# A nanobody against a helical face of a Filomicrobium histidine kinase

How does a binder grip a surface that is partly oily and partly charged? This site on a Filomicrobium histidine kinase, built mostly from helices, set leucines and aromatic rings beside acids and arginines. Covering the oily groups can favor binding, but covering a charge without supplying a partner carries a cost.

The target, possibly a single domain of the protein: MSPLDDTPSPAIDLAFLQRYTLGDADLQKEILELFAAQLETSLGKLKSAETAQEWLRAAHTLKGSARTVGAGSLADSAQAAESISDPSDPDSRHKAFVVIEREAQAVAAFLSAHRP

The starting nanobody: QVKLQQSGGGLVQPGGSLRLSCAASESVSISNLYGWYRQAPGNQRELVATILSFEFTGYADSVKGRFTISRDNAKNTVYLQMNNLEPGDTAVYYCNLYDFLNAYTAENYWGQGTQVTVSS

Co-folded model of the target and the binder:
């Protein structure tokens, strides 16, 4: 699915994740639980970042983990945060963080709706 | 930088067994997936088994019940036990370590490959 389509993308693309889990439901669940725990840590690091370096490192890590589990919209928001023109400016970081937090909330809602 | 060293493989008759090993040069995090891929001539590389931990594994339908993936964290080694081998299992087998939490681990780390040949 193109990132520029009007059609809403799922918060996590489970079909994408299936490539690495061979369709095993318990393996998929464990990977998503590990990601959810790491997401909380990543959000904390982004929120508490005081330097451009801290911000960029945290955004980079979130982008990578989100892409790997198929959380495409969250990954896009993390890439945007990594690419802001002035990461040393707290206001610039905050604006990017609001977008990330919104996408992270969508991921959390998705995970809650799909837990057995 | 992780390096994966494979061992095992070889020629076996149909119905036979082989055990493949893949040793990582460093300790790896719990968030990493090991996988065994195989590639027969003329085909695309396919994932046949994957393991996150002892309890969390996945298998391709073509190998379920015959192949078992396992890991020994003390030795940083992953294994593929292949039982009841068939000629269709003939391929080069590749060990893979996939860091699913980092996009710049570009497809990961790959072992050098080992040939498995099943013929009478």
């Amino acid at each position: 699915m193109s990132p520029l389509d009007d059609t809403p993308s799922p918060a996590i693309d489970l079909a994408f994740l299936q490539r690495y889990t061979l369709g095993d439901a318990d393996l998929q669940k464990e990977i998503l639980e590990l990601f959810a725990a790491q997401l909380e840590t990543s959000l904390g690091k982004l929120k508490s970042a005081e330097t451009a370096q801290e911000w960029l490192r945290a955004a980079h890590t979130l982008k990578g983990s989100a892409r790997t589990v198929g959380a495409g919209s969250l990954a896009d928001s993390a890439q945007a945060a990594e690419s802001i023109s002035d990461p040393s400016d707290p206001d610039s970081r905050h604006k990017a963080f609001v977008v990330i937090e919104r996408e992270a909330q969508a991921v959390a809602a998705f995970l809650s709706a799909h837990r057995p | 930088q992780v390096k994966l060293q494979q061992s095992g493989g070889g020629l076996v008759q149909p119905g036979g067994s082989l055990r493949l090993s893949c040793a990582a040069s460093e300790s790896v995090s719990i968030s990493n997936l090991y996988g065994w891929y195989r590639q027969a001539p003329g085909n695309q590389r396919e994932l046949v088994a994957t393991i996150l931990s002892f309890e969390f594994t996945g298998y391709a339908d073509s190998v379920k019940g015959r192949f078992t993936i396992s890991r020994d964290n003390a030795k940083n080694t992953v294994y593929l036990q292949m039982n009841n081998l068939e000629p269709g299992d003939t391929a080069v087998y590749y060990c893979n370590l996939y860091d699913f939490l980092n996009a710049y681990t570009a497809e990961n780390y790959w072992g050098q490959g080992t040939q498995v040949t099943v013929s009478s």

Every structure and outcome here was computed, not measured. Numbering runs sequentially along each chain, without an antibody scheme. A script chose the swaps and applied them to the parent sequence, the best design so far, which was replaced only when a candidate beat it.

## G58R, L101N and N102S

In the binder's CDR2 loop, Gly58 grazed target Thr21, Leu22, Asp24 and Leu27. In CDR3, Leu101 rested on target Gln38, while Asn102 had no steady partner. The swaps seemed to leave predicted affinity far lower.

The nanobody shifted pose, with Arg58 forming salt bridges to target Asp24 and Glu30, and Asn101 a backbone hydrogen bond to target Arg67. Those polar links apparently could not make up for the original fit.

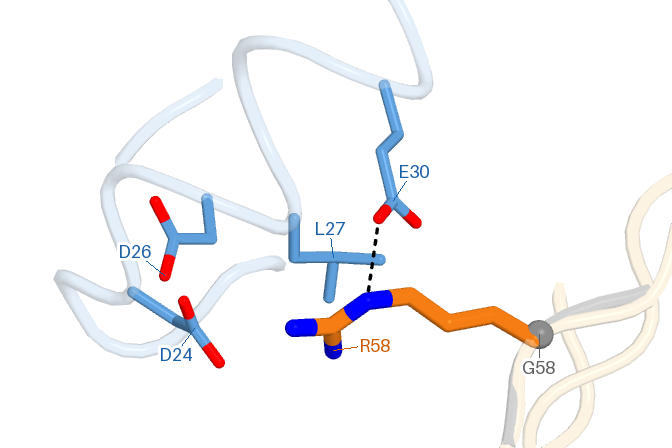
G58R near target Asp24 and Glu30, with the old binder overlaid on the new pose (old side chain gray, new orange, target blue). Throughout, dashed lines are the polar contacts of just the one model drawn; the text counts only contacts that most of the models share.

## I30K and L101D

Binder Ile30, in CDR1, had no regular contact, and Leu101 lay against target Gln38. Compared with the parent sequence, this candidate showed a large loss of predicted affinity.

No reliable pose emerged. An acid may have been costly where leucine had packed, though the lysine could also have contributed.

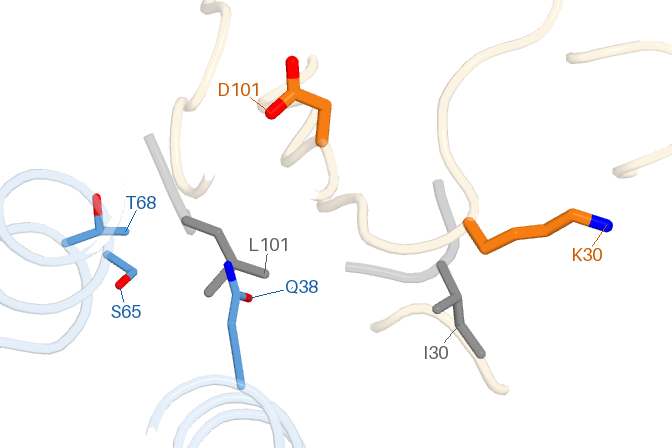
L101D and I30K overlaid on the earlier pose, with target Gln38, Ser65 and Thr68.

## L52V and G58I

Binder Leu52 sat against target Leu27, Glu30 and Leu34, while Gly58 skimmed the stretch around target Leu22. This candidate's predicted affinity probably stayed level, so the parent sequence was kept.

The pose changed, however. Ile58 now covered target Glu30, Ile31 and Leu34, and Val52 only brushed target Tyr20, Thr68 and Val69. One hydrophobic contact seemed to have replaced another.

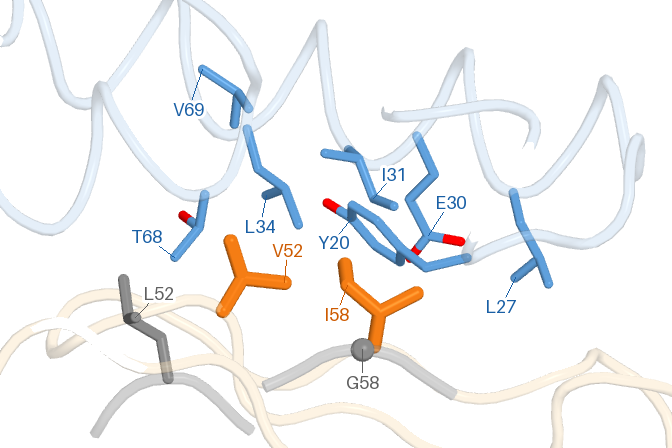
G58I and L52V near target Ile31, Leu34 and Thr68, with the old binder overlaid on the new pose.

## F56L, Y98H and L101M

Binder Phe56 covered target Asp26, Leu27 and Glu30; Tyr98 met target Tyr20 and Thr68; and Leu101 met target Gln38. These swaps appeared to lower predicted affinity.

Leu56 kept only target Glu30, His98 kept only target Tyr20, and Met101 moved to target Leu34. Thinner packing from smaller side chains at 56 and 98 was a plausible cause.

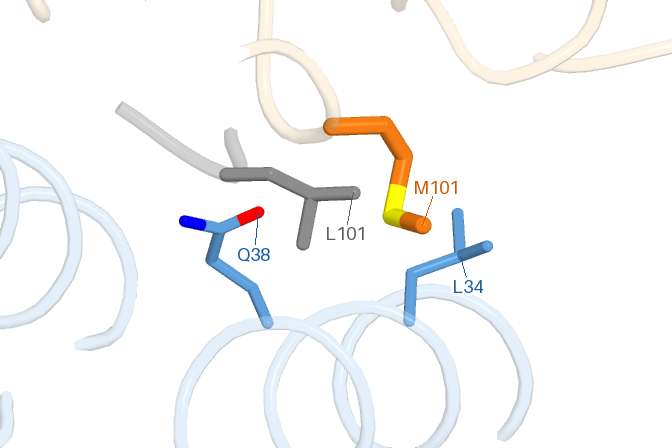
L101M near target Leu34 and Gln38, with the old binder overlaid on the new pose.

## L33I, F56I and L101Y

Binder Leu33, in CDR1, touched target Ile31, Phe56 lay over target Leu27 and its acidic neighbors, and Leu101 reached target Gln38. Against the parent sequence, predicted affinity fell sharply.

The model found no convincing pose. With all three loops reshaped, no single swap could be blamed.

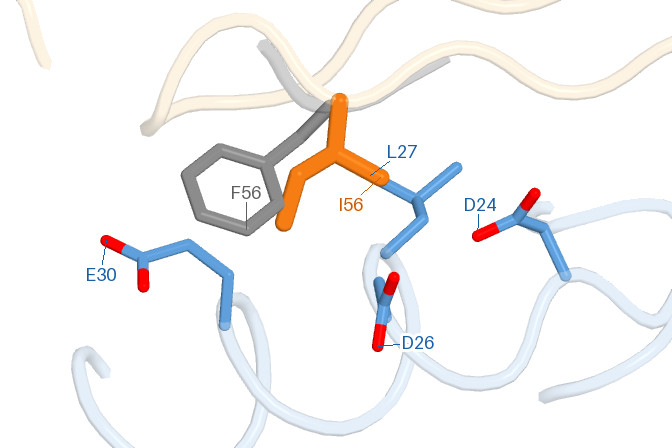
F56I overlaid on the earlier pose, with target Asp26, Leu27 and Glu30.

## L33I, T50P and Y104I

Binder Leu33, Thr50 and Tyr104 rested on target Ile31, Thr21 and His60, respectively. This candidate's predicted affinity probably sank far below that of the parent sequence.

Its placement was uncertain. Proline removes a backbone hydrogen-bond donor and may have distorted the base of CDR2, but the other swaps also altered contact residues.

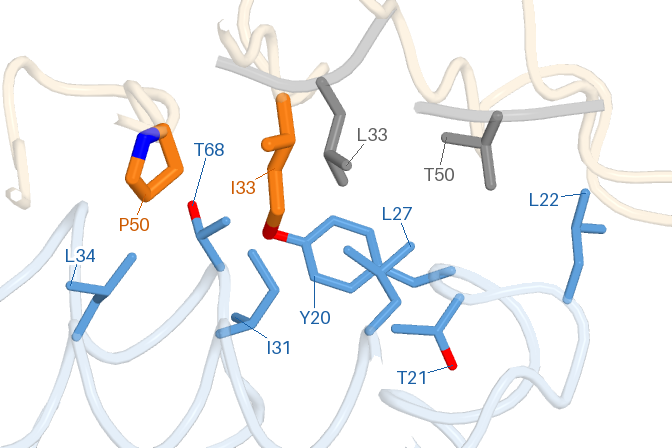
L33I and T50P with target Tyr20, Thr21 and Ile31.

## S31R and F100W

Binder Ser31 just reached target Leu34, while Phe100 nestled against target Ile31, Leu34 and Thr68. The pair seemed to leave predicted affinity where it was, and neither was kept.

Arg31 still only grazed target Leu34. Trp100 extended its packing to target Phe35 and Val69, so wider coverage brought no evident reward.

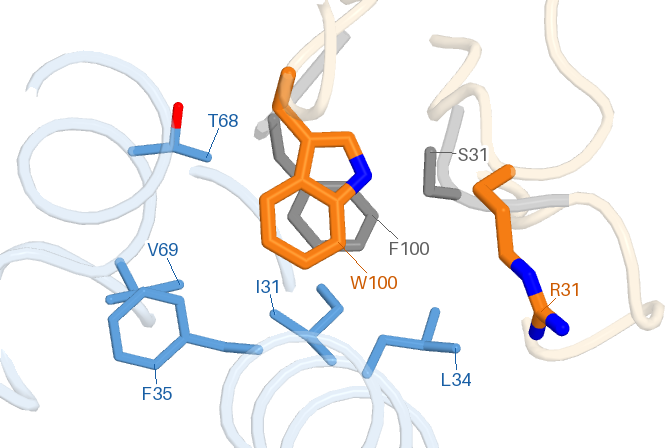
F100W and S31R with target Ile31, Leu34, Phe35 and Val69.

## L33I, T50I and L52R

Binder Leu33 contacted target Ile31, Thr50 contacted target Thr21, and Leu52 spanned target Leu27, Glu30 and Leu34. Relative to the parent sequence, the candidate showed a steep loss of predicted affinity.

No trustworthy complex emerged. Arginine might have paired with target Glu30, but its charge perhaps suited the flanking leucines poorly. L33I was also a recurring suspect.

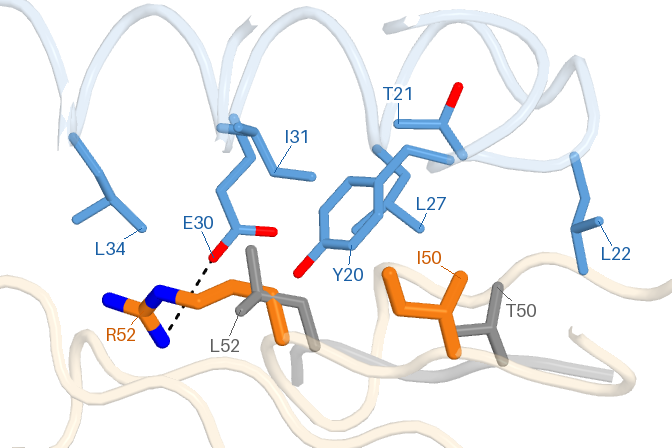
L52R and T50I with target Thr21, Leu27, Glu30 and Leu34.

## A103Y and Y104T

In the binder's CDR3, Ala103 sat on target Gly64 and Tyr104 on target His60. This candidate's computed affinity probably dropped well below that of the parent sequence.

Tyr103 merely skimmed target Gly64 and Thr68, while Thr104 packed against target His60 and Gly64. Moving the ring one position earlier may have left it without a snug seat.

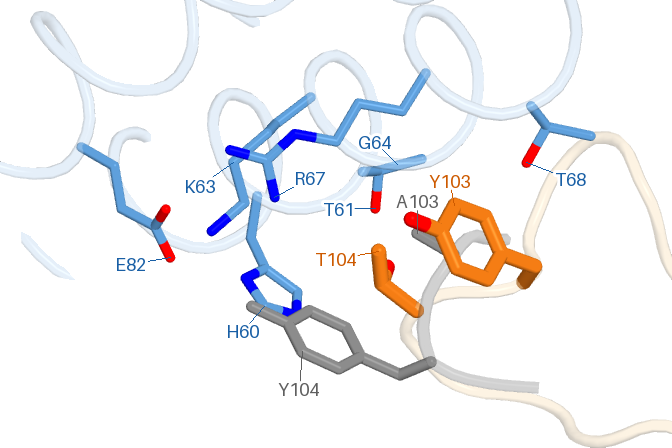
Y104T and A103Y with target His60, Gly64 and Thr68.

## L33F, D99G and Y104E

Binder Leu33 leaned on target Ile31 and Tyr104 on target His60, while Asp99 made no lasting contact. The swaps appeared to leave predicted affinity much lower.

With no dependable pose, the cause stayed open. Added bulk at 33, a looser CDR3 and the lost ring were all possibilities.

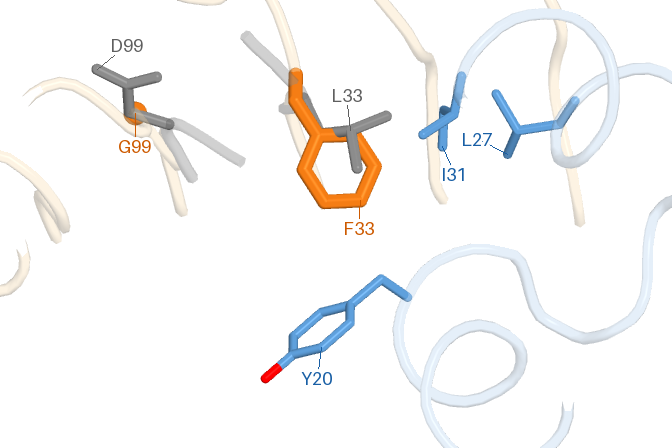
L33F and D99G overlaid on the earlier pose, with target Tyr20, Leu27 and Ile31.

## S31T and Y98F

Binder Ser31 lightly touched target Leu34, and Tyr98 packed against target Tyr20 and Thr68. Compared with the parent sequence, this candidate gained predicted affinity, and both swaps were carried forward.

Both residues kept their partners, while binder Tyr104 lost its packing on target His60. The contacts did not explain the gain. Dropping a hydroxyl at 98 might have eased burial of the ring, but threonine could have helped too.

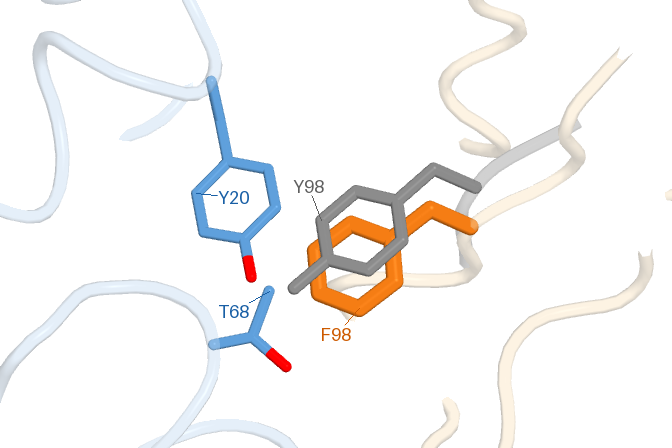
Y98F with target Tyr20 and Thr68.

## F54G, F100V and A103D

Binder Phe54, in CDR2, had no stable contact. Phe100 now lay on target Ile31 and Thr68, and Ala103 grazed target Thr61. This candidate's predicted affinity probably rose above that of the parent sequence, which it replaced.

Gly54 stayed out of contact, and Val100 retained target Ile31. Asp103 packed on target Gly64 and formed a salt bridge with target Arg67. Binder Asn102 and Tyr104 gained backbone hydrogen bonds to target Thr68, and Tyr104 settled against target Phe16. A smaller residue at 100 and a matched charge may together have reseated CDR3, though no swap was isolated.

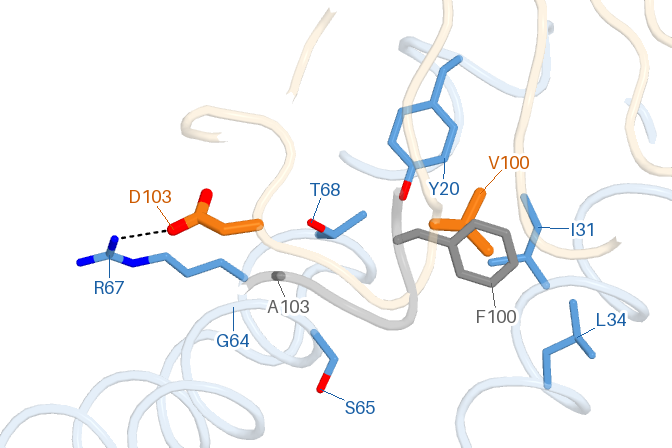
F100V and A103D with target Ile31, Gly64, Arg67 and Thr68.

## N102I and Y104D

Binder Asn102 and Tyr104 both made backbone hydrogen bonds to target Thr68, and Tyr104 also packed on target Phe16 and Thr68. These swaps seemed to reduce predicted affinity.

Ile102 only brushed target Gly64, Ser65 and Thr68, and Asp104 held no steady contact. A short acid was probably a poor substitute for a ring beside target Phe16.

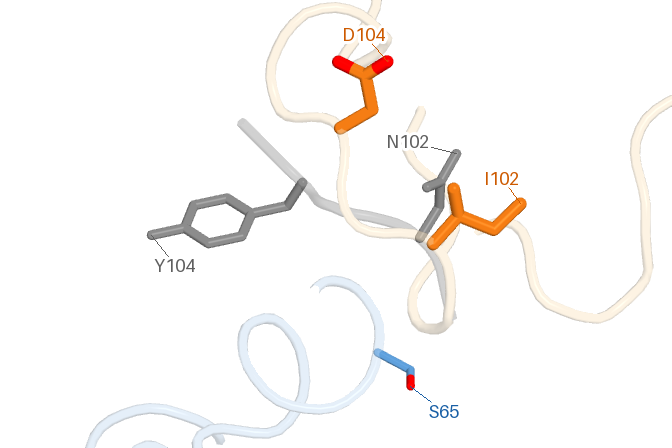
Y104D and N102I near target Ser65, with the old binder overlaid on the new pose.

## N32Q, Y34V and E107L

Binder Asn32 and Tyr34 in CDR1, and Glu107 in CDR3, had no sustained target contact. The candidate showed essentially no change in predicted affinity and was set aside.

The replacements also stayed clear of the target, which probably explained the tie. Binder Thr50 lost its packing on target Thr21 without apparent net cost.

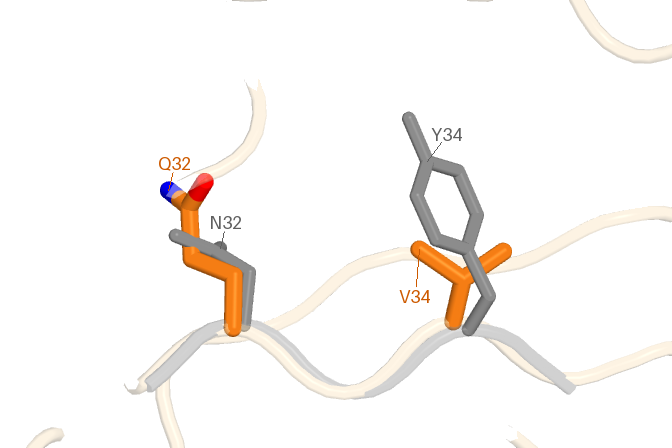
N32Q and Y34V, with no target residue close enough to draw.

## L33R, L52S and Y104F

Binder Leu33 now rested on target Tyr20, Leu52 on target Leu27 and Glu30, and Tyr104 on target Phe16 and Thr68. This candidate's predicted affinity probably fell far short of the parent sequence's.

The pose could not be resolved. Exchanging both leucines for polar residues plausibly undermined the packing, so little could be learned about the tyrosine's hydroxyl.

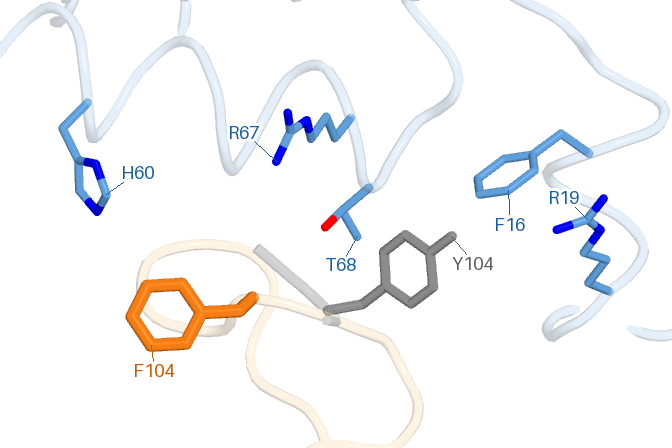
Y104F overlaid on the earlier pose, with target Phe16, Arg67 and Thr68.

## V28I and S53G

Neither binder Val28, in CDR1, nor Ser53, in CDR2, regularly met the target. The swaps appeared to leave predicted affinity unchanged, and the parent sequence stood.

Ile28 and Gly53 likewise made no steady contact, presumably leaving the interface little to respond to.

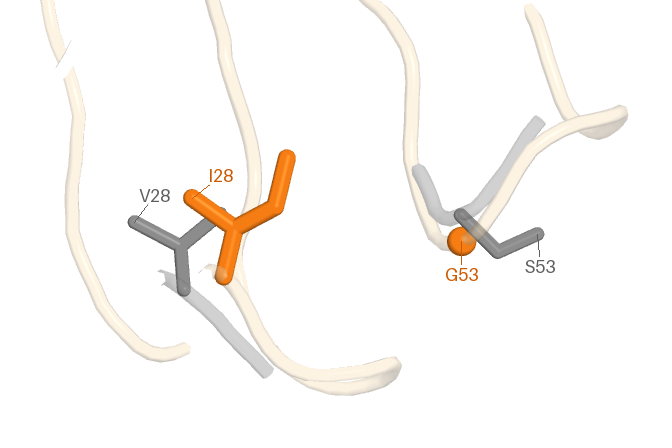
V28I and S53G, with no target residue near enough to show.

## F98Y and D103G

Binder Phe98 lay against target Tyr20 and Thr68, while Asp103 sat on target Gly64 and paired with target Arg67. Against the parent sequence, this candidate lost predicted affinity.

Tyr98 kept the same partners. Gly103 made a backbone hydrogen bond to target Thr68, and binder Leu101 made one to target Gln38. But the salt bridge vanished, as did Asn102's hydrogen bond and Tyr104's packing on target Phe16. This suggested that the aspartate helped position the loop, although the restored hydroxyl could also have mattered.

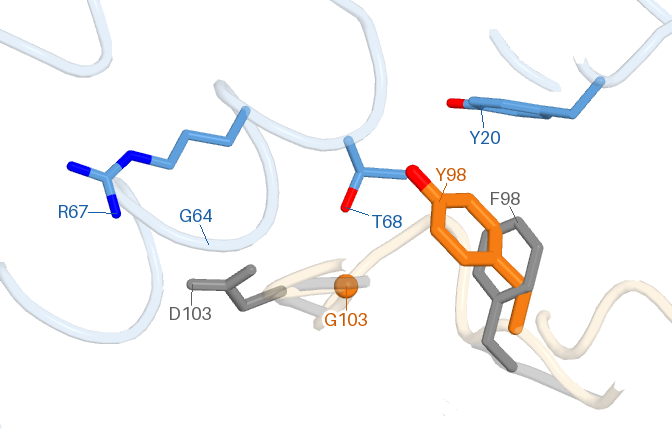
D103G and F98Y with target Tyr20, Gly64, Arg67 and Thr68.

## E55G and N102I

Binder Glu55, in CDR2, had no steady partner, and Asn102 made its backbone hydrogen bond to target Thr68. This candidate's predicted affinity probably matched that of the parent sequence, which was retained.

Gly55 made no lasting contact, and binder Leu101 picked up target Ser65. Ile102 preserved the hydrogen bond, as a backbone interaction need not depend on the side chain. That pointed to Y104D as the likelier cause of the loss when it accompanied N102I.

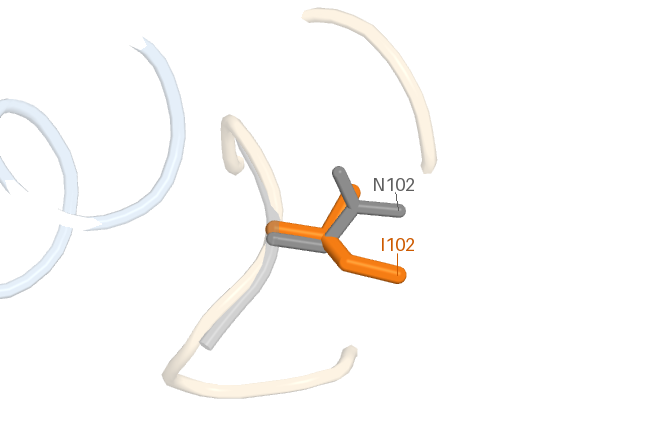
N102I, with no target residue within drawing range.

## L33F, G58D and V100L

Binder Leu33 packed on target Tyr20 and Val100 on target Ile31, while Gly58 grazed target Thr21, Leu22, Asp24 and Leu27. The swaps seemed to leave predicted affinity far lower.

No credible pose was found. Target Asp24 may have repelled the new acid, or the ring at 33 may have crowded the interface.

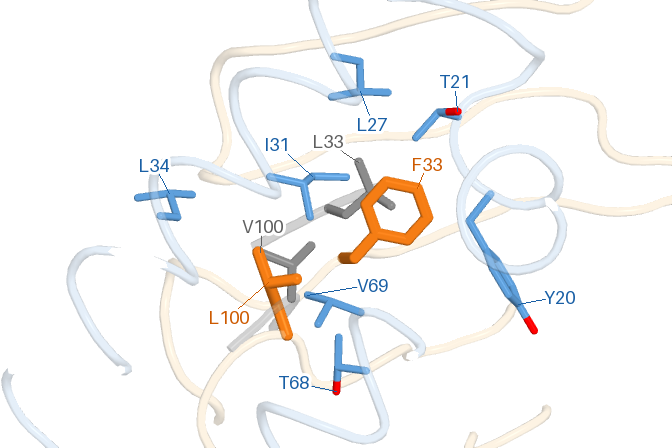
V100L and L33F with target Tyr20, Leu27 and Ile31.

## What this target wants from a binder

The best design carried S31T, F54G, Y98F, F100V and A103D. It had a confidently modelled interface and was predicted to bind far better than the starting nanobody.

Its sequence: QVKLQQSGGGLVQPGGSLRLSCAASESVSITNLYGWYRQAPGNQRELVATILSGEFTGYADSVKGRFTISRDNAKNTVYLQMNNLEPGDTAVYYCNLFDVLNDYTAENYWGQGTQVTVSS

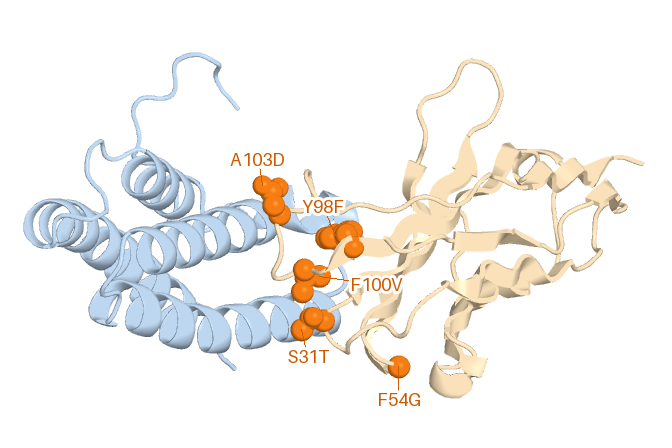
The final complex, with the target pale blue, the binder pale orange and side chains that differ from the start as orange spheres.

The predictions favored a broad, mostly hydrophobic footprint. Binder Leu33, framework Leu47 and Phe98 gathered around target Tyr20, with Thr50 beside target Thr21. Binder Leu52 and Phe56 covered target Leu27 and Glu30, while Thr31, Val100 and Leu101 lined the helix running from target Ile31 to Gln38. Valine sufficed at binder position 100.

Further along CDR3, the predictions favored an acid at 103 facing target Arg67, tyrosine at 104 against target Phe16, and backbone hydrogen bonds to target Thr68, with some freedom of side chain at 102.

They argued against replacing binder Leu33, Phe56, Leu101 or Tyr104, and against polar residues at 52 or charges at 58. Those swaps always came in combination, so each warning remained an inference. Candidates that changed only residues away from the target gained nothing, and new salt bridges accompanied a predicted gain only when the surrounding hydrophobic footprint largely held.